User: The target is the ribosome-associated translation inhibitor RaiA from Pelagicoccus.

Target sequence: MHVQTIDGRLPIQVETVNLKLRNHFKEALLGKACRLFRRHSQLLGVKLRVRREETGTSPSRYLATVQLVLPGYDRIVVKKGERLPNLLSETLEVAGRQLRRRARALRAKKRS

Starting nanobody, numbered sequentially: EVQLVESGGGLVQAGGSLRLSCVASGITVSDSFLAWYRQPPGNERDWVATIFRGRIQYADSVKGRFTVSRDNAKNTLYLQMNSLEPEDTATYYCWDIENTIWGQGTLVTVSS

Computed backbone of the complex, before any changes:
Amino acid sequence: MHVQTIDGRLPIQVETVNLKLRNHFKEALLGKACRLFRRHSQLLGVKLRVRREETGTSPSRYLATVQLVLPGYDRIVVKKGERLPNLLSETLEVAGRQLRRRARALRAKKRS
Amino acid sequence: EVQLVESGGGLVQAGGSLRLSCVASGITVSDSFLAWYRQPPGNERDWVATIFRGRIQYADSVKGRFTVSRDNAKNTLYLQMNSLEPEDTATYYCWDIENTIWGQGTLVTVSS
């Protein structure tokens, strides 16, 4: 049996403020976040935070934050929007682009 | 095509131990994002633990009492549950996070 136990934080976290996500939607978000780990071996954690803003006006506005835990500096992506599923998908896409840019930059430094 | 089959549940006295198994097909346990969840009677599913490659994380409520392990040759994920309490009574599920596939569950009943 090949077993390794590592005591630490969940590598993917979803936090909400002023809203409740349905479980099925949380599950889909976790799936999308997992694909970042598969593609980026240096990624140590992903923290997704979603806040519904207290504007008192319609439509509701949301703030999505994706924190990428990495060796060295973390990377943080923040986006605002009115359509929560689109917002979350777009924020994760931006996070993926930042990870790809970082990987290219590291390869370029190694070459010099 | 992905299937997860849980087993090992049963009736046990408080303070006792059980080991649950999750046999996988259609995926490789050592290279998958897998989780244990549990659903107490009349309640929503609660996260128990997540494993990806060599990284394991536990819910605070089970930390120190439950241990996740795997057997790559048998393509099987395990949950060793020690120091069981009546509050641990639930149907336990194995979950493939990326493919959003759940097993059928195995019932664990902890009596006083």
């Amino acid at each position: 049996m090949h077993v390794q136990t590592i005591d630490g934080r969940l590598p993917i976290q979803v936090e909400t403020v002023n809203l409740k996500l349905r479980n099925h939607f949380k599950e889909a978000l976790l799936g999308k976040a997992c694909r970042l780990f598969r593609r980026h071996s240096q990624l140590l954690g992903v923290k997704l935070r979603v806040r519904r803003e207290e504007t008192g006006t319609s439509p509701s506005r949301y703030l999505a934050t994706v924190q990428l835990v990495l060796p060295g500096y973390d990377r943080i992506v923040v986006k605002k929007g009115e359509r929560l599923p689109n917002l979350l998908s777009e924020t994760l896409e931006v996070a993926g682009r930042q990870l790809r840019r970082r990987a290219r930059a590291l390869r370029a430094k190694k070459r010099s | 095509e992905v299937q997860l089959v849980e087993s090992g549940g049963g009736l046990v006295q408080a303070g006792g131990s059980l080991r649950l198994s999750c046999v996988a097909s259609g995926i490789t346990v050592s290279d998958s994002f897998l989780a244990w969840y549990r659903q107490p009677p009349g309640n929503e599913r609660d996260w128990v633990a997540t494993i990806f490659r060599g990284r394991i994380q536990y819910a605070d409520s089970v930390k120190g009492r439950f241990t996740v392990s795997r057997d790559n040759a048998k393509n099987t994920l395990y949950l060793q549950m020690n120091s069981l309490e009546p509050e641990d009574t639930a149907t336990y599920y194995c979950w493939d996070i990326e493919n959003t596939i759940w097993g059928q569950g195995t019932l664990v009943t902890v009596s006083s």

Advisor: All structures and outcomes here come from computation rather than experiment.

User: Would S32A together with Q57Y hurt the binder's grip on the target?

Advisor: No, the pair is predicted to improve it. Binder position 32, in CDR1, only grazes target Arg38 before and after. In CDR2, Tyr57 gives up glutamine's hydrogen bonds to the target's Arg9 and Leu10 backbone and lies against Gly8, Arg9 and Pro11. The pose shifts, and binder Arg53 trades an unfavorable approach to target Arg38 for a hydrogen bond to the Phe37 backbone. This round cannot separate the substitutions, and both enter the working design.

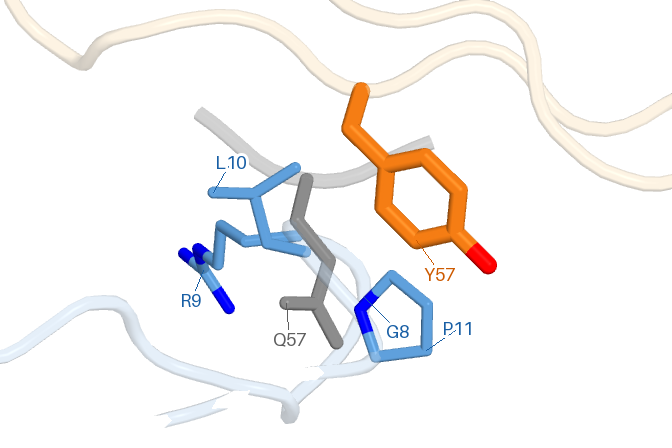
Q57Y by target Gly8, Arg9, Leu10 and Pro11, with the old side chain gray, the new orange and the target blue. Throughout, dashed lines are the polar contacts of just the one model drawn; the text goes by what most predictions agree on, which may be fewer bonds.

User: After F52L, does the binder attach better than before?

Advisor: Yes, it is predicted to attach better. In CDR2, Leu52 keeps phenylalanine's contacts with target Pro11 and Phe37 and adds Ile12. The smaller side chain may fit this hydrophobic patch more comfortably, although binder Arg53 loses hydrogen bonds to the target backbone. The working design takes Leu52.

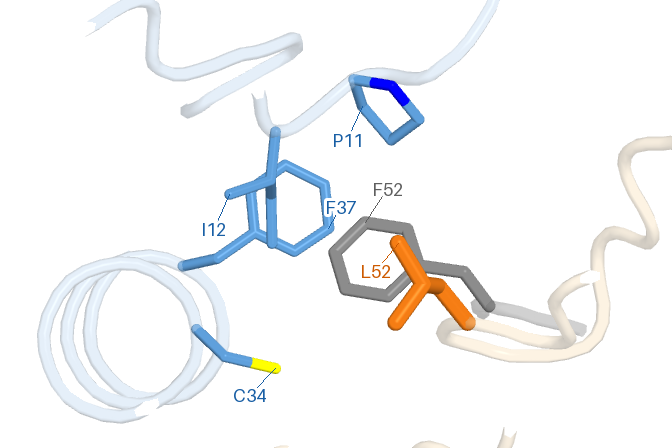
F52L beside target Pro11, Ile12, Cys34 and Phe37.

User: Would you expect G54D to help this binder engage the target?

Advisor: Yes, it should help. Gly54 in CDR2 has no steady contact, and aspartate only brushes target Val3 and Gln4, which hardly explains the gain. The pose shifts, bringing binder Trp47 and Thr50 onto target Pro11 while Leu52 leaves Ile12, so the benefit may be indirect. Asp54 is carried forward.

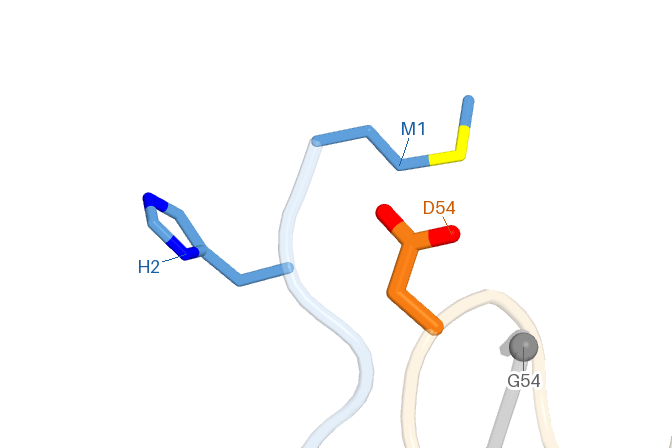
G54D with target Met1 and His2.

User: Is the Y57E variant a poorer binder than the working design?

Advisor: Yes, a much poorer one in the prediction. In the working design, Tyr57 rests against target Ile6, Pro11 and Leu44 and hydrogen-bonds to the Leu44 backbone. Glutamate only skims target Arg9 and Leu10, and the binder shifts, taking Trp47 and Thr50 off Pro11. A charged group probably suits this nonpolar patch badly. Tyr57 stays.

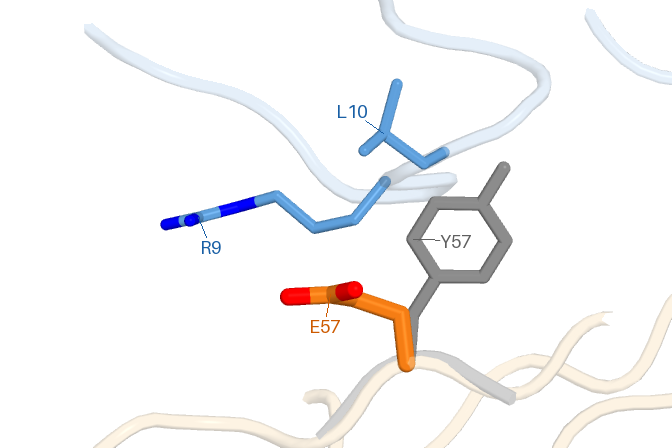
Y57E near target Arg9 and Leu10, with the old binder laid onto the new pose.

User: Choose one label for F33R: beneficial, detrimental or neutral.

Advisor: Strongly detrimental, as modelled. Phe33 in CDR1 lies against Cys34, Phe37 and Arg38 on a target helix. With arginine, no reliable pose emerges, so its contacts are unknown. Losing the ring and placing a positive charge near target Arg38 could both contribute. Phe33 is kept.

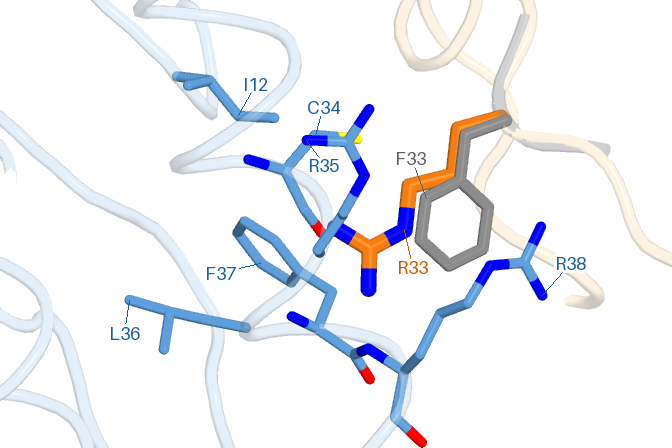
F33R laid onto the earlier pose, near target Cys34, Phe37 and Arg38.

User: Is the F33L variant likely to gain or lose affinity?

Advisor: It is predicted to lose a great deal. Leucine retains target Cys34 but misses Phe37 and Arg38, and binder Glu98 loses its backbone hydrogen bond with target Arg35. Hydrophobicity alone seems insufficient, and the site probably needs the breadth of a ring. The working design is unchanged.

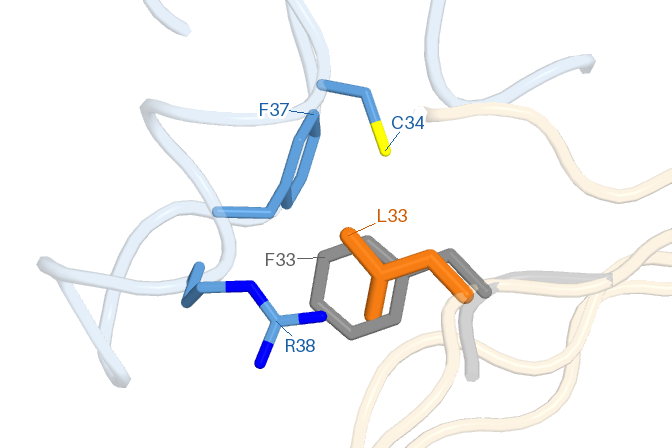
F33L beside target Cys34, Phe37 and Arg38.

User: Would L52I hurt the binder's grip?

Advisor: Yes, it is predicted to weaken binding sharply. Isoleucine touches target Pro11 and Phe37 just as leucine does, while binder Glu98 loses its packing against target Arg35. These contacts do not explain so large a drop, though branching next to the backbone may fit CDR2 poorly. Leu52 remains.

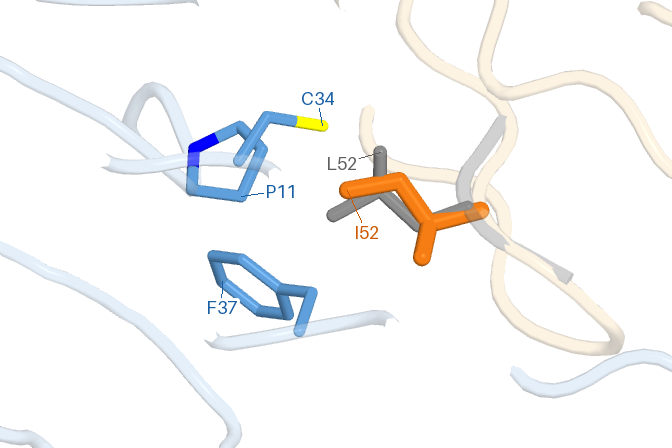
L52I beside target Pro11, Cys34 and Phe37.

User: Does the binder attach better after Y57N?

Advisor: No, it should attach far less well. Asparagine makes only glancing contact with target Pro11, losing Ile6, Leu44 and the backbone hydrogen bond. It can form hydrogen bonds but is probably too short to span this patch. The substitution is dropped.

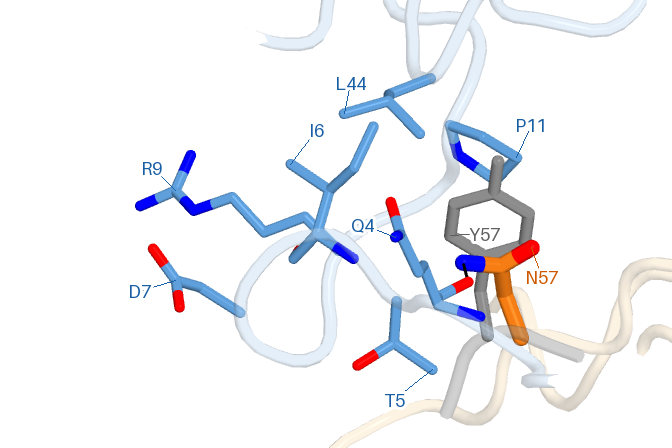
Y57N near target Ile6, Pro11 and Leu44.

User: Would you expect Y57F to help engagement?

Advisor: No, it should hinder engagement, though less than glutamate or asparagine. Phenylalanine keeps the packing on target Ile6 and Pro11 but loses both the contact and the hydrogen bond with Leu44. Since it lacks only the hydroxyl, the comparison suggests that ring and hydroxyl each contribute. Tyrosine is retained.

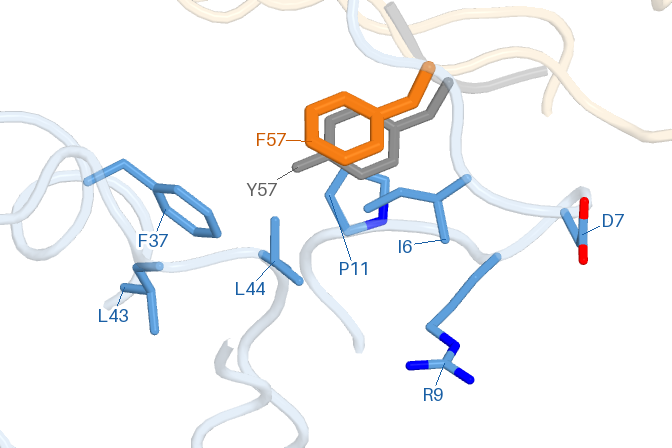
Y57F near target Ile6, Pro11 and Leu44.

User: Does combining F33L and D54E give a poorer binder than the working design?

Advisor: Yes, it is predicted to be far poorer. No dependable pose forms to replace Phe33's contacts with the target helix or Asp54's light touch on target Val3 and Gln4. F33L is already very damaging alone, so this says little about Glu54. Neither is kept.

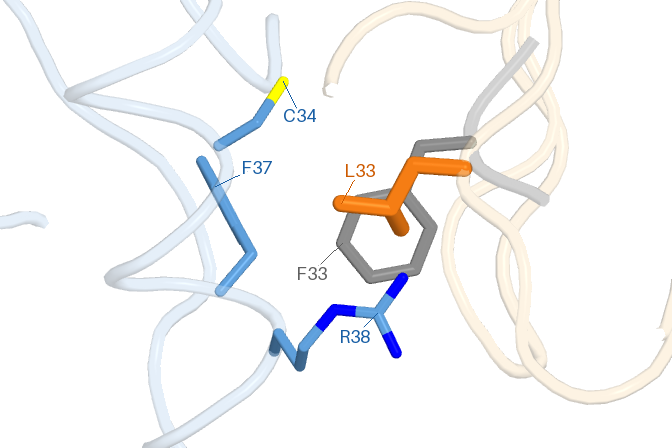
F33L with target Cys34, Phe37 and Arg38.

User: Is Y57I beneficial, detrimental or neutral?

Advisor: Heavily detrimental, by prediction. Of tyrosine's target partners, isoleucine holds only Pro11. The pose shifts, and binder Trp47 and Thr50 leave that proline. A new salt bridge between binder Asp60 and target Arg9 does not compensate. A compact aliphatic group seems unable to replace the ring, and Tyr57 stays.

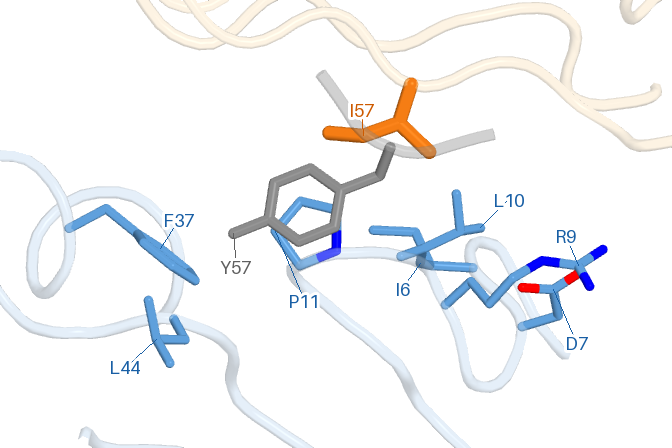
Y57I near target Ile6, Pro11 and Leu44.

User: Is W95T likely to gain or lose affinity?

Advisor: A large loss is expected. Trp95 in CDR3 leans on Glu27 and Leu30 of the target helix, whereas threonine makes no lasting contact. Binder Arg55 and Tyr57 also lose their interactions with target Leu44, suggesting that the bulky indole helps seat the whole binder. Trp95 is kept.

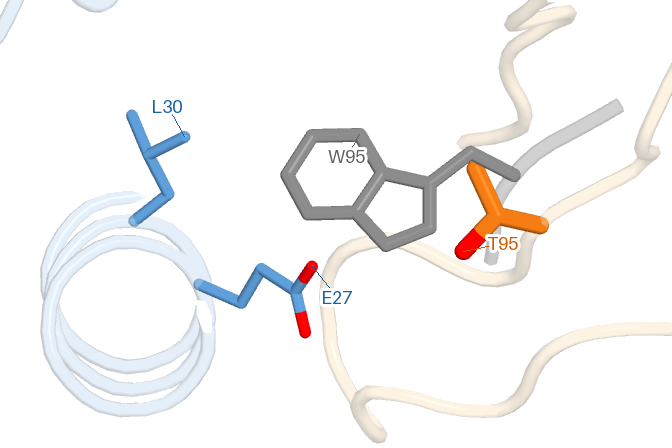
W95T beside target Glu27 and Leu30.

User: Would E98T hurt the binder's grip?

Advisor: Yes, binding is predicted to weaken greatly. Glu98 in CDR3 packs against target Cys34, Arg35 and Arg38, with a backbone hydrogen bond to Arg35 and a salt bridge to Arg38. The threonine variant finds no convincing pose. This basic stretch of helix probably wants glutamate's charge and reach, so Glu98 remains.

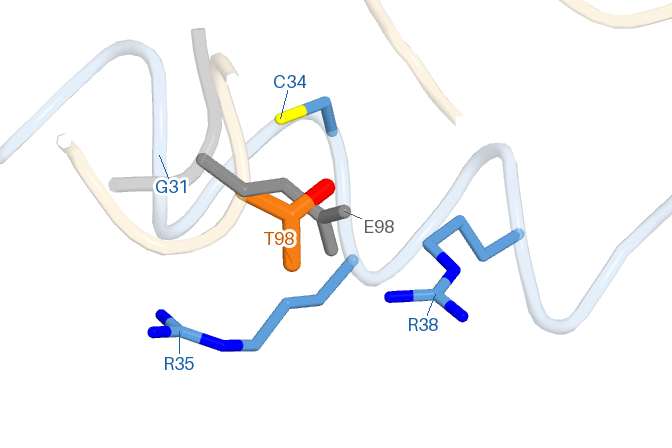
E98T with target Gly31, Cys34, Arg35 and Arg38.

User: Does the binder attach better with Y57L?

Advisor: No, it attaches much less well in the prediction. Leucine contacts target Leu10 and Pro11 but gives up Ile6 and Leu44. As the pose moves, binder Trp47 and Thr50 lose target Pro11, and binder Leu52 loses target Phe37. Like isoleucine, it apparently lacks the ring's reach, and it is set aside.

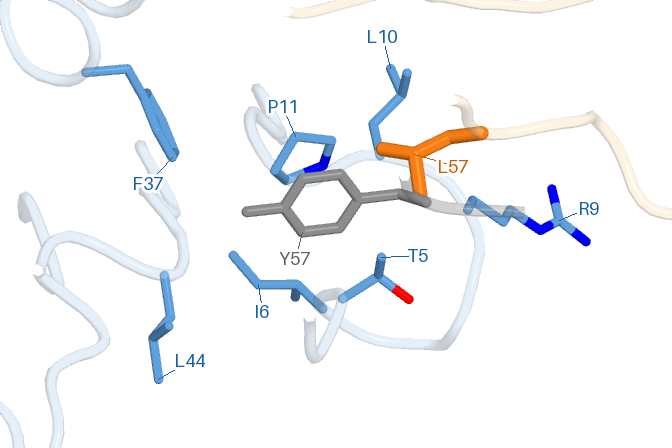
Y57L near target Ile6, Leu10, Pro11 and Leu44.

User: Would you expect D54T with Y57N to help?

Advisor: No, the pair should hinder engagement severely. Thr54 loses aspartate's faint target contacts, Asn57 only brushes target Arg9, Leu10 and Pro11, and binder Trp47 comes off Pro11. Y57N alone causes a large drop, so threonine's effect is unresolved. Both are dropped.

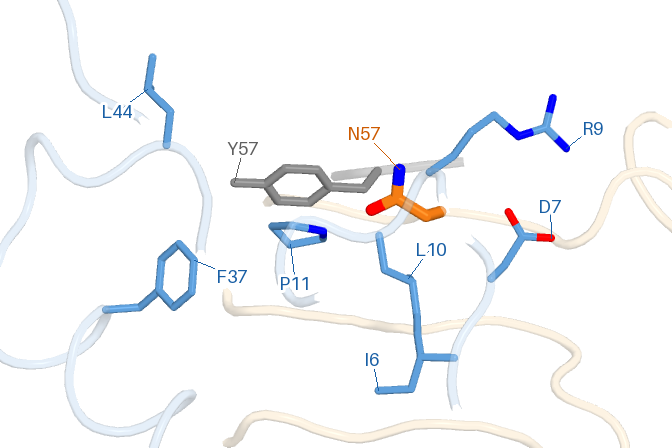
Y57N near target Arg9, Leu10 and Pro11.

User: Is the variant with T50L and Y58E a poorer binder than the working design?

Advisor: Yes, far poorer as computed. In CDR2, Thr50 sits against target Pro11, while leucine only grazes Leu10. Binder Tyr58 lightly touches target Thr5, Asp7 and Gly8, while glutamate has no steady partner. The pose shifts, pulling binder Trp47 off target Arg9 and Pro11 and bringing binder Lys63 near the like-charged Arg9. Either substitution could be responsible, and neither is adopted.

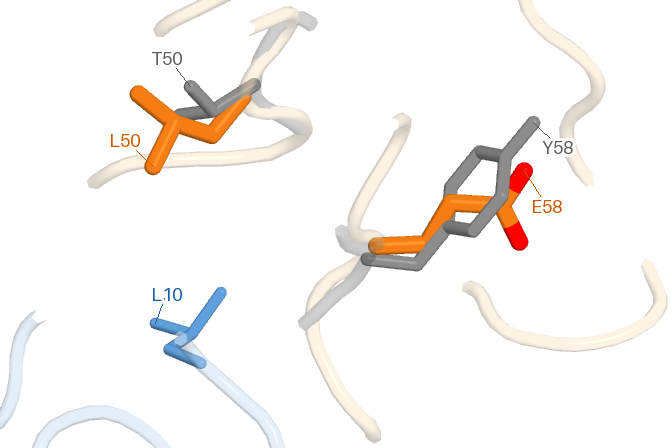
T50L and Y58E with target Leu10, the old binder laid onto the new pose.

User: Which label fits D54N with T100D: beneficial, detrimental or neutral?

Advisor: The predicted label is detrimental, by a wide margin. Asn54 makes no steady target contact. In CDR3, Thr100 packs against target Glu27, and aspartate instead puts a negative charge beside it. The binder shifts, and its Trp47 and Thr50 lose target Pro11. Repulsion is plausible, but neither substitution is tested alone. The working design stands.

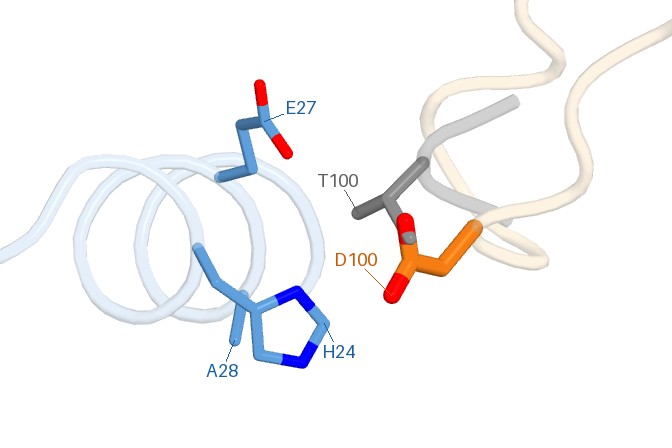
T100D near target His24, Glu27 and Ala28.

User: Is Y57Q likely to gain or lose affinity?

Advisor: It is predicted to lose substantially. Restoring the starting glutamine keeps target Pro11 but loses Ile6 and Leu44, and the shifted pose takes binder Trp47 and Thr50 off Pro11. This isolates position 57 and supports tyrosine's value in the working design, which keeps it.

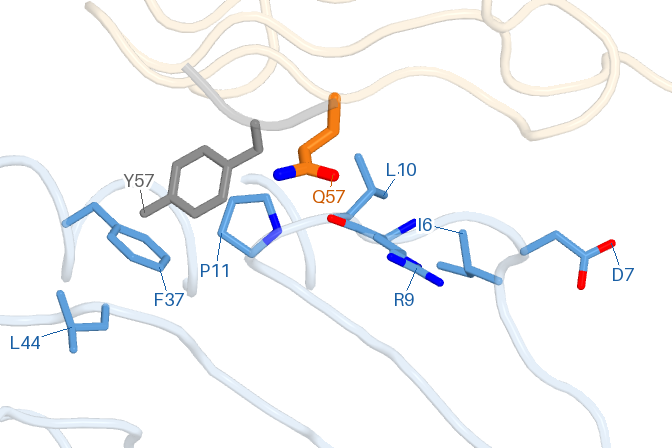
Y57Q near target Ile6, Pro11 and Leu44.

User: Which design is best overall, and what does this target want?

Advisor: The best carries S32A, F52L, G54D and Q57Y. It is predicted to bind far better than the start, with moderate confidence in the modelled interface.

Final sequence: EVQLVESGGGLVQAGGSLRLSCVASGITVSDAFLAWYRQPPGNERDWVATILRDRIYYADSVKGRFTVSRDNAKNTLYLQMNSLEPEDTATYYCWDIENTIWGQGTLVTVSS

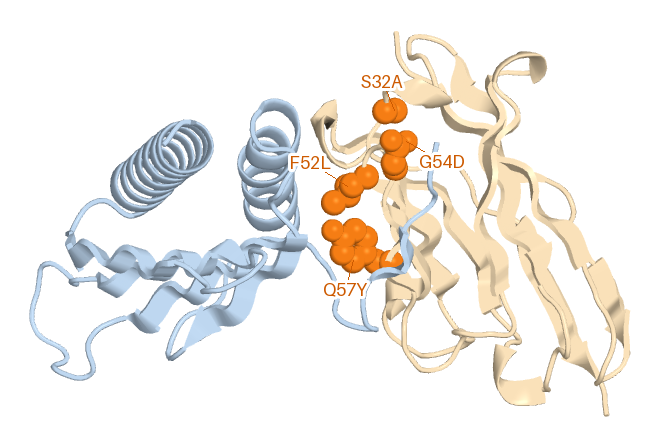
The final complex, with the target pale blue, the binder pale orange and the changed side chains as orange spheres.

The predictions favor covering two target surfaces. Around target Ile6, Pro11 and Leu44, they favor tyrosine at binder position 57, offering both a ring and a hydrogen bond. Binder Trp47, Thr50 and Leu52 also gather at Pro11, with leucine preferred over phenylalanine and isoleucine at 52. Binder Arg55 and Ile56 hydrogen-bond with target Gln4, and aspartate at binder position 54 beats glycine, perhaps indirectly.

Along the target helix, they favor large aromatics on the binder: Phe33 against Cys34, Phe37 and Arg38, and Trp95 against Glu27 and Leu30. Acidic binder residues Asp31 and Glu98 pair with target Arg38.

They argue against replacing the rings at binder positions 33, 57 and 95 with nonaromatic side chains, and against swapping Glu98 for a short, neutral residue. More tentatively, they disfavor negative charge beside target Glu27 and changes that draw the binder away from target Pro11.